# Editing a minibinder against an ArsR-type helix-turn-helix domain

The starting design was an 83-residue helical minibinder. Its second helix lay across the target's strands and an adjoining loop, with the first helix alongside. The target was an HTH arsR-type domain-containing protein from the Terrabacteria group.

Target sequence: MNRVVLVAKALSDPVRVRMLEMLTQAADEAGAGKPGGMCVCHFVKELGMGQSRVSYHMRVLREAGLVAELQVGKWTYYSLQRYALTGFIRDLEDRLTAAAGE

Starting binder: MNPYEEVAEIGQEVADEVSENDPEEEEAAKKVIDAVIVFNGGGKGAEEKAIKLLKEAEKEFKDEKYKKKAREMREIVEKELAQ

Structure prediction before any mutation:
């Protein structure tokens, strides 16, 4: 498996980049009576696309390890996996650039 | 297991058990899940926010088993913040 390639493929679509930006904003705004998670319906509404298309993009992000599903009661929320992104950056640096002297 | 995966796993276990066995505790469980989201996805200050949410959840839970899990999560986040 090549995690660098999986993440790169996941990031190569502007819809998925926008979805990640939305998840980042939600995580930053979490707490104080405001939920931090985002459901599929929120993405459908904000992006103006059908549920199956949102679910497809979310699956790509999840398979790349950039997003996780969390459940409370009957609700499913999506959460950004920021450590996966920092890991991708580190992996790129290690594989494609000289690390000596950094 | 890295600390982000560990916190998420414990938080999801709490949410699952609350939903199945103690639905009256669901509001505190939502704070636990919010803490996971903040810790895993947030930027600057994420650890501090997650700790605050977990302290609130610990106070709000009535059952000691959930208080212990919230405390366990908080301790993992605190260790990460110290680095």
């Amino acid at each position: 498996m090549n995690r660098v390639v999986l993440v790169a493929k996941a990031l190569s679509d502007p819809v998925r980049v926008r979805m990640l930006e939305m998840l980042t904003q939600a995580a930053d705004e979490a707490g104080a009576g405001k939920p931090g998670g985002m459901c599929v319906c929120h993405f459908v509404k904000e992006l103006g696309m059908g549920q199956s298309r949102v679910s497809y993009h979310m699956r790509v992000l999840r398979e790349a390890g950039l997003v996780a599903e969390l459940q409370v009661g009957k609700w499913t929320y999506y959460s950004l996996q920021r450590y996966a992104l920092t890991g991708f950056i580190r992996d790129l640096e290690d594989r494609l650039t000289a690390a000596a002297g950094e | 297991m890295n600390p982000y995966e560990e916190v998420a796993e414990i938080g999801q276990e709490v949410a699952d058990e609350v939903s199945e066995n103690d639905p009256e505790e669901e509001e505190a469980a939502k704070k636990v899940i919010d803490a996971v989201i903040v810790f895993n996805g947030g930027g600057k200050g994420a650890e501090e926010k997650a700790i605050k949410l977990l302290k609130e959840a610990e106070k709000e839970f009535k059952d000691e088993k959930y208080k212990k899990k919230a405390r366990e999560m908080r301790e993992i986040v605190e260790k990460e913040l110290a680095q």

All structures and outcomes here were computed, not measured. Each mutant was built on, and compared with, the best design so far, called the reference.

## 1. N2D, D34K, G41R

Binder N2 grazed target Y83, D34 hydrogen-bonded to target G36's backbone, and G41's backbone bonded to target R82. With these edits, binding was expected to fall sharply. No reliable pose emerged. Arginine beside target R82 might bring crowding and charge repulsion, but no edit was isolated.

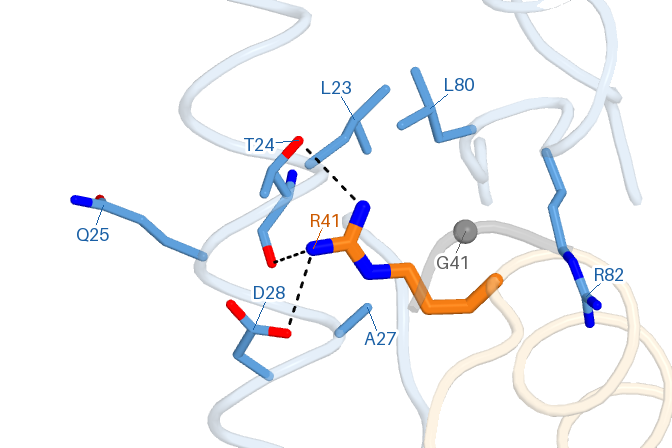
G41R near target D28, L80 and R82, with the old side chain gray, the new one orange and target residues blue. These views use one predicted model apiece and draw its polar contacts as dashes; a bond that most other predictions lack is treated as absent in the text.

## 2. Y4H, E5Q, I37Y

Binder Y4 rested on target Y83, E5 had no lasting contact, and I37 nestled against target G36, G37, L70 and S79. Here's what the edits did: they greatly lowered predicted affinity. The complex could not be modelled convincingly, perhaps because tyrosine was too bulky for position 37.

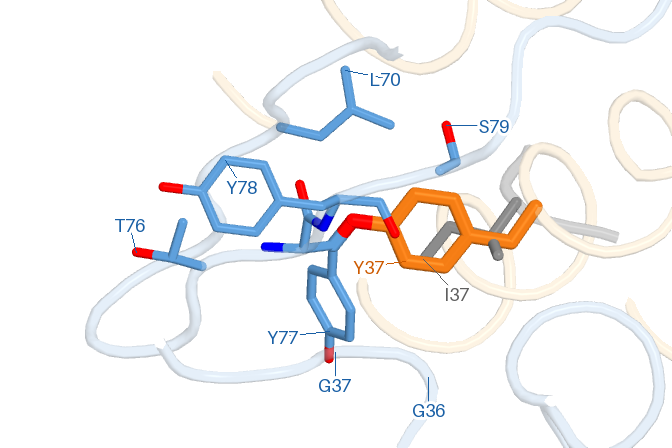
I37Y beside target G36, G37, L70 and S79.

## 3. D34L, V36A, I37V

Binder D34 bonded to target G36's backbone, while V36 and I37 both touched target L70. This mutant was predicted to bind far less avidly than the reference, and its placement was uncertain. Losing a hydrogen bond while trimming two hydrophobic side chains may have been too much together.

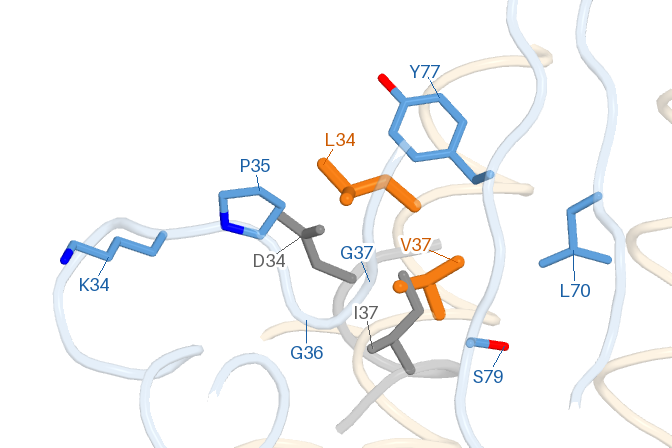
I37V and D34L near target P35, G36 and L70.

## 4. A8R

Binder A8, in helix 1, had no consistent target contact. For A8R, predicted binding improved, making it the reference. The arginine lay against target A68 and L70 and hydrogen-bonded to target Q81, while binder A15 gained contact with target V72. Its long side chain probably bridged a gap alanine could not.

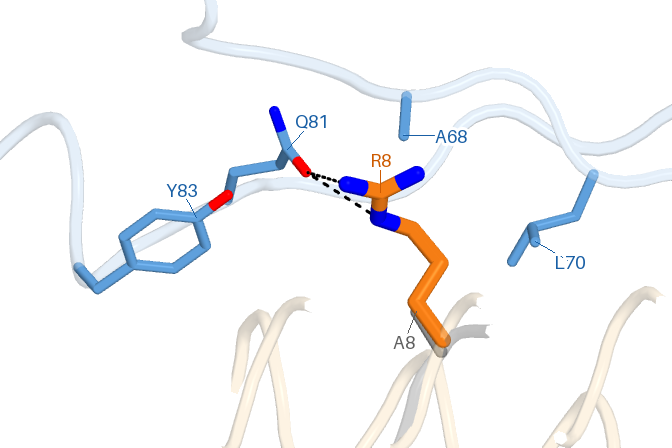
A8R with target A68, L70 and Q81.

## 5. Y4H, E6L, E26I

Binder Y4 leaned on target Y83, E6 had no regular partner, and E26 skimmed target V72 and G73. Summary for these edits: a predicted improvement, and the new reference.

I26 settled against target V72, a plausible hydrophobic match, and L6 stayed out of contact. H4 only brushed target Y83, which binder N2 now met. The credit could not be divided.

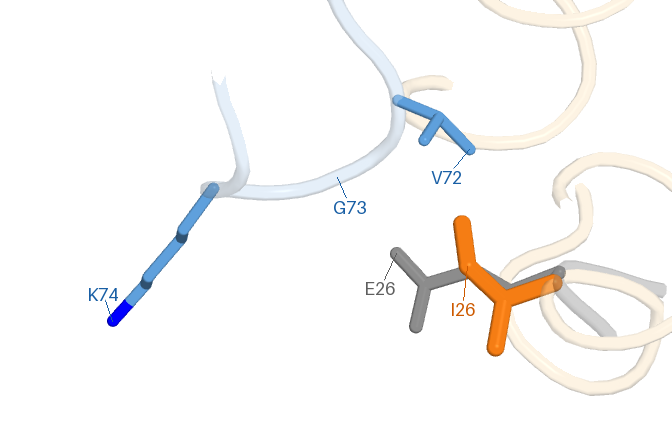
E26I near target V72 and G73.

## 6. P3A

Binder P3, at the start of helix 1, had no stable contact with the target. With P3A, binding was expected to stay about level, so the reference stood. Alanine found no partner either, suggesting little role in the interface.

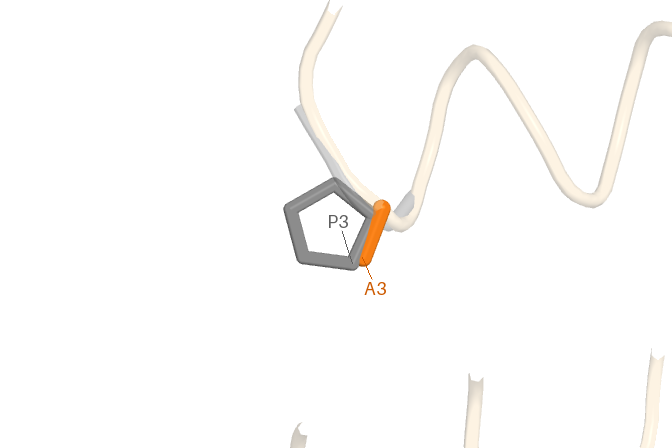
P3A, with no target residue close enough to be drawn.

## 7. I37Q

Binder I37 sat against target A27, G36, G37 and L70. This edit lowered predicted affinity and was dropped. Glutamine reached target G36, L70 and S79. Binder G43 and K49 lost their hydrogen bonds to target D28, with K49 switching to target A30's backbone. A polar amide probably suited this largely nonpolar spot poorly.

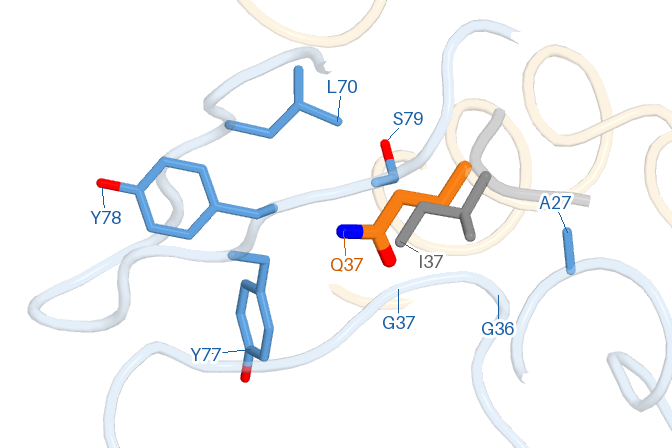
I37Q among target A27, G36, L70 and S79.

## 8. D34H

Binder D34 hydrogen-bonded to target G36's backbone. The D34H binder was predicted to bind about as avidly as the reference, which stayed. Histidine lay on target P35, and binder I37 reached target Y77. The bonds to target D28 went again, and binder K49 moved to target A30. New packing apparently offset the lost bonds.

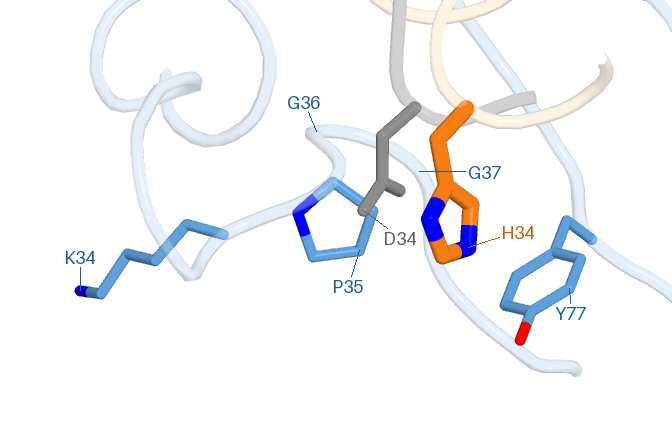
D34H next to target P35 and G36.

## 9. A29K, I37D, G42I

Binder A29 grazed target V72, I37 occupied its site by target L70, and G42's backbone bonded to target R82. Predicted binding deteriorated severely, leaving no trustworthy pose. Burying a charge at 37 or stiffening the glycine loop could each be responsible.

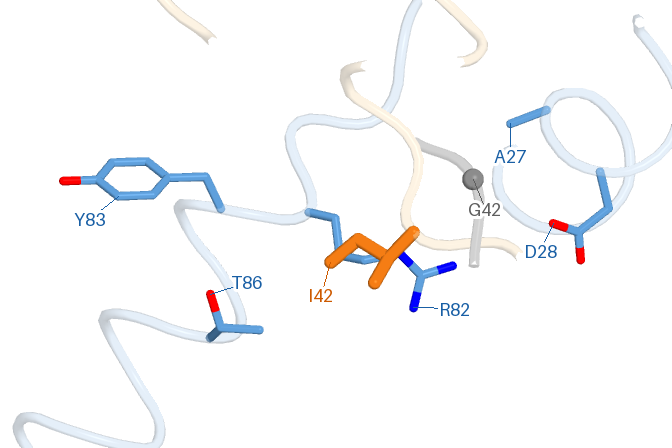
G42I laid onto the earlier design's pose, near target D28, R82 and Y83.

## 10. G41F

Binder G41, at the end of helix 2, bonded through its backbone to target R82. Summary for G41F: a large predicted setback. No credible binding mode remained. That close backbone approach probably left no room for a big side chain, consistent with the mutant containing G41R.

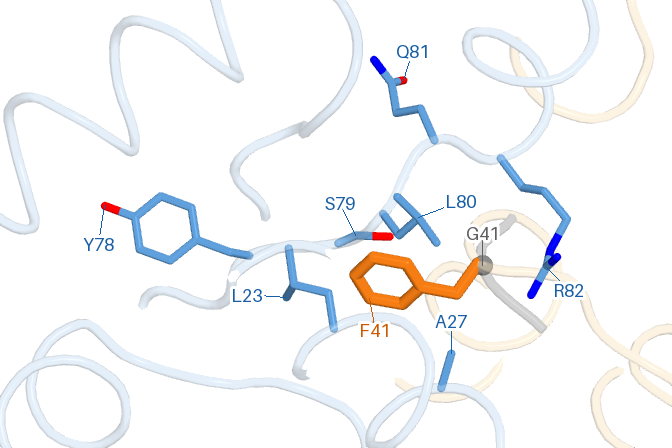
G41F laid onto the earlier design's pose, near target A27, L80 and R82.

## 11. R8N, A15G, K30R

Binder R8 touched target L70 and bonded to target Q81, A15 met target V72, and K30 lay along target V72 and W75. With these edits, binding was expected to decrease, so the reference stood.

N8 kept the bond but lost the packing, and G15 and R30 made only glancing contacts. Binder Q12 and S19 lost their bonds to the backbone of target Q71 and G73. Helix 1 seemed to loosen, outweighing new contacts from binder I33 to target Y77 and binder N40 to target Q81.

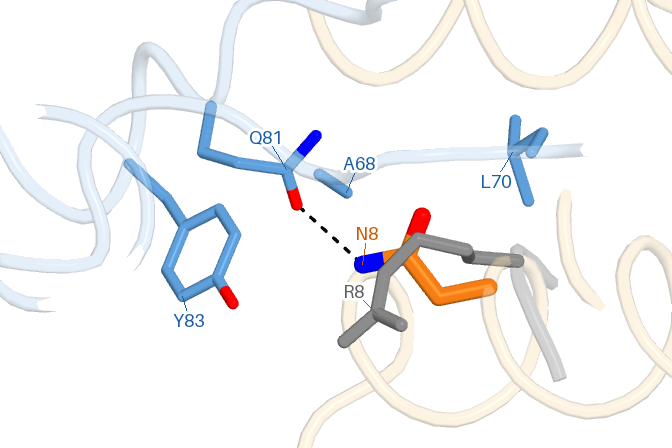
R8N near target L70 and Q81.

## 12. H4K

Binder H4 made only light contact with target Y83. Here's what H4K did: it cut predicted affinity steeply. Lysine actually sat more fully against that tyrosine, and binder N40 met target Q81, while binder G43 lost its bond to target D28. These small shifts do not explain so large a drop.

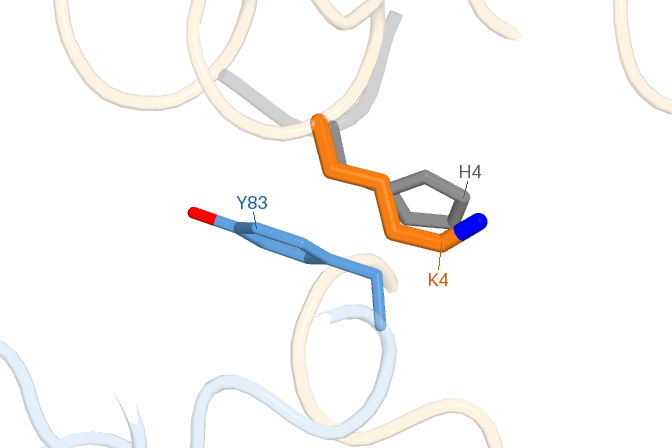
H4K beside target Y83.

## 13. E25Y, I37V, N40A

Binder E25, in a loop, had no persistent contact, I37 touched target A27, G36, G37 and L70, and N40 shared a backbone hydrogen bond with target R82. This mutant was predicted to bind more avidly and became the reference.

V37 met target P35, G36 and S79, A40 kept the backbone bond, and Y25 stayed clear. Binder V38 gained target P35, and K49 bonded to target A30. Binder R8, D34 and G42 lost their bonds to target Q81, G36 and R82, respectively. Smaller side chains may have seated helix 2 better, though I37V had also appeared in mutant 3, so context apparently mattered.

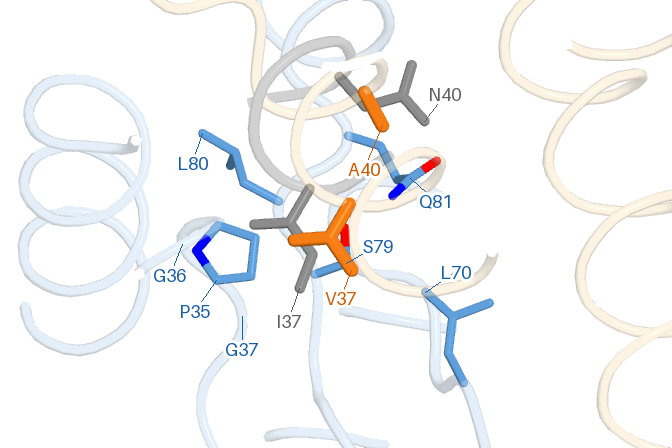
I37V and N40A near target P35, G36, S79 and Q81.

## 14. H4D, R8V, A15F

Binder H4 rested on target Y83, R8 on target A68 and L70, and A15 on target V72. For this mutant, predicted binding deteriorated drastically, with no dependable pose. Valine may have been too short or phenylalanine too large, and aspartate's share was unknown.

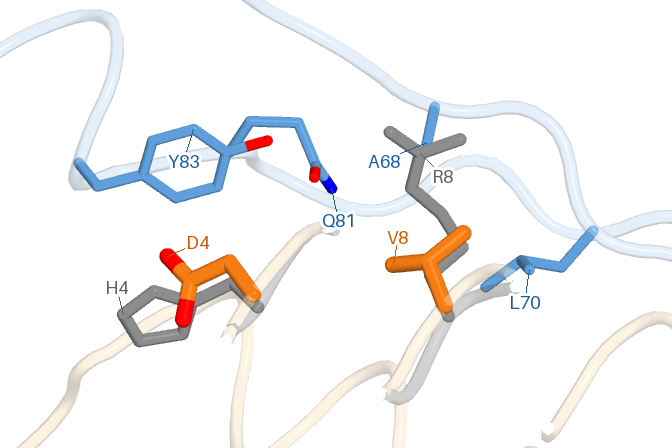
R8V and H4D laid onto the earlier design's pose, near target A68, L70 and Y83.

## 15. R8Q, Q12M, D34T

Binder R8 touched target A68 and L70, Q12 bonded to target Q71's backbone, and D34 lay on target P35. Summary for these edits: a major predicted setback.

Q8 and M12 both met target L70, but methionine's side chain could not replace the hydrogen bond. T34 touched target A30, binder V37 and V38 left target P35, and binder K49 returned to target D28. Both helices probably lost their fit.

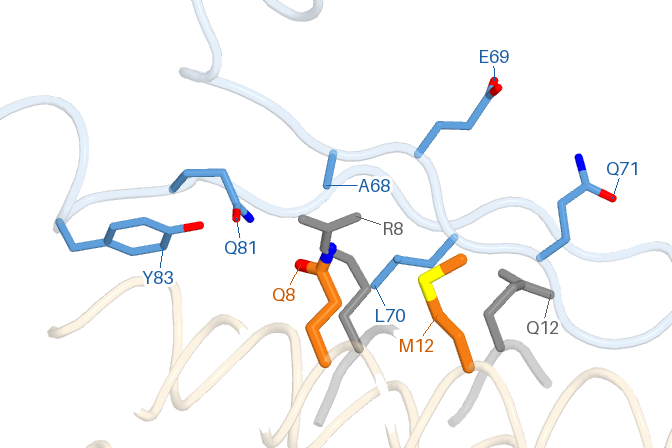
R8Q and Q12M near target A68, L70 and Q71.

## 16. H4N, E5D, K49E

Binder H4 and E5 touched target Y83, while K49, in helix 3, bonded to target A30's backbone and lay against target G31. With these edits, binding was expected to decrease greatly, and no pose was convincing. Glutamate cannot donate lysine's hydrogen bond, though the shorter residues at 4 and 5 may also have mattered.

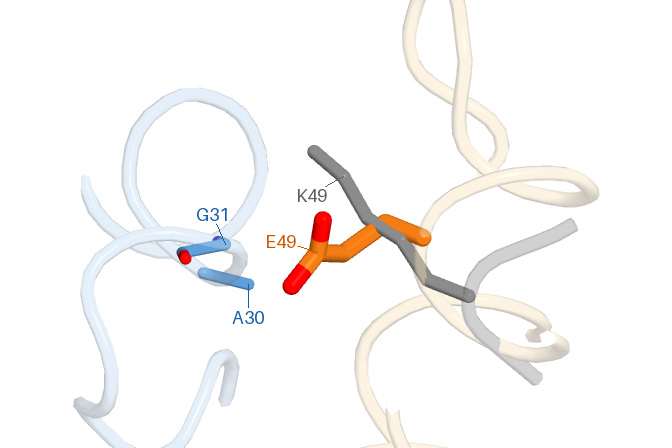
K49E beside target A30 and G31.

## The best design and what the target wants

Mutant 13 was the best overall, carrying Y4H, E6L, A8R, E25Y, E26I, I37V and N40A. It was predicted to bind far better than the start, with a confidently modelled interface.

Final binder: MNPHELVREIGQEVADEVSENDPEYIEAAKKVIDAVVVFAGGGKGAEEKAIKLLKEAEKEFKDEKYKKKAREMREIVEKELAQ

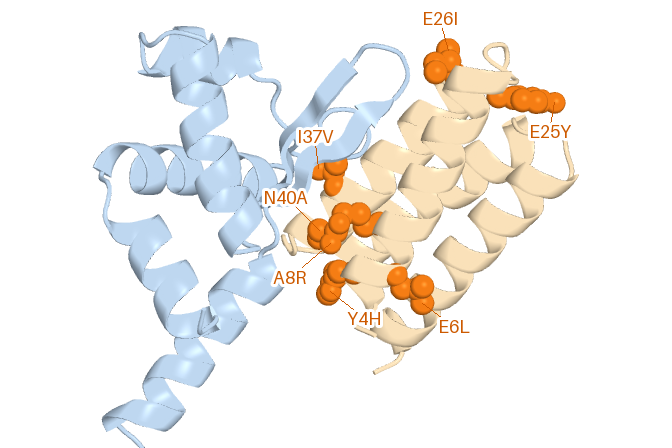
The final complex, with the target pale blue, the binder pale orange and side chains that differ from the start as orange spheres.

The predictions favor covering target L70 and V72 with nonpolar surface from binder A15, I26, I33 and V36. Position 8 seems to need reach, and arginine there was the only gain traced to a single edit. Position 37 suits a compact hydrophobic residue, valine or isoleucine, against the loop around target G36.

They also favor keeping hydrogen-bond donors at binder Q12, S19 and K49 for the target's backbone, though these were never tested singly. Binder A40 and G41 hold target R82 through their own backbone, so 41 is best left as glycine. Histidine or tyrosine at binder 4 can face target Y83, while positions 3 and 34 allow some variation.

The clearest things to avoid, by these predictions, are bulk at binder 41, a polar side chain at 37 and lysine at 4.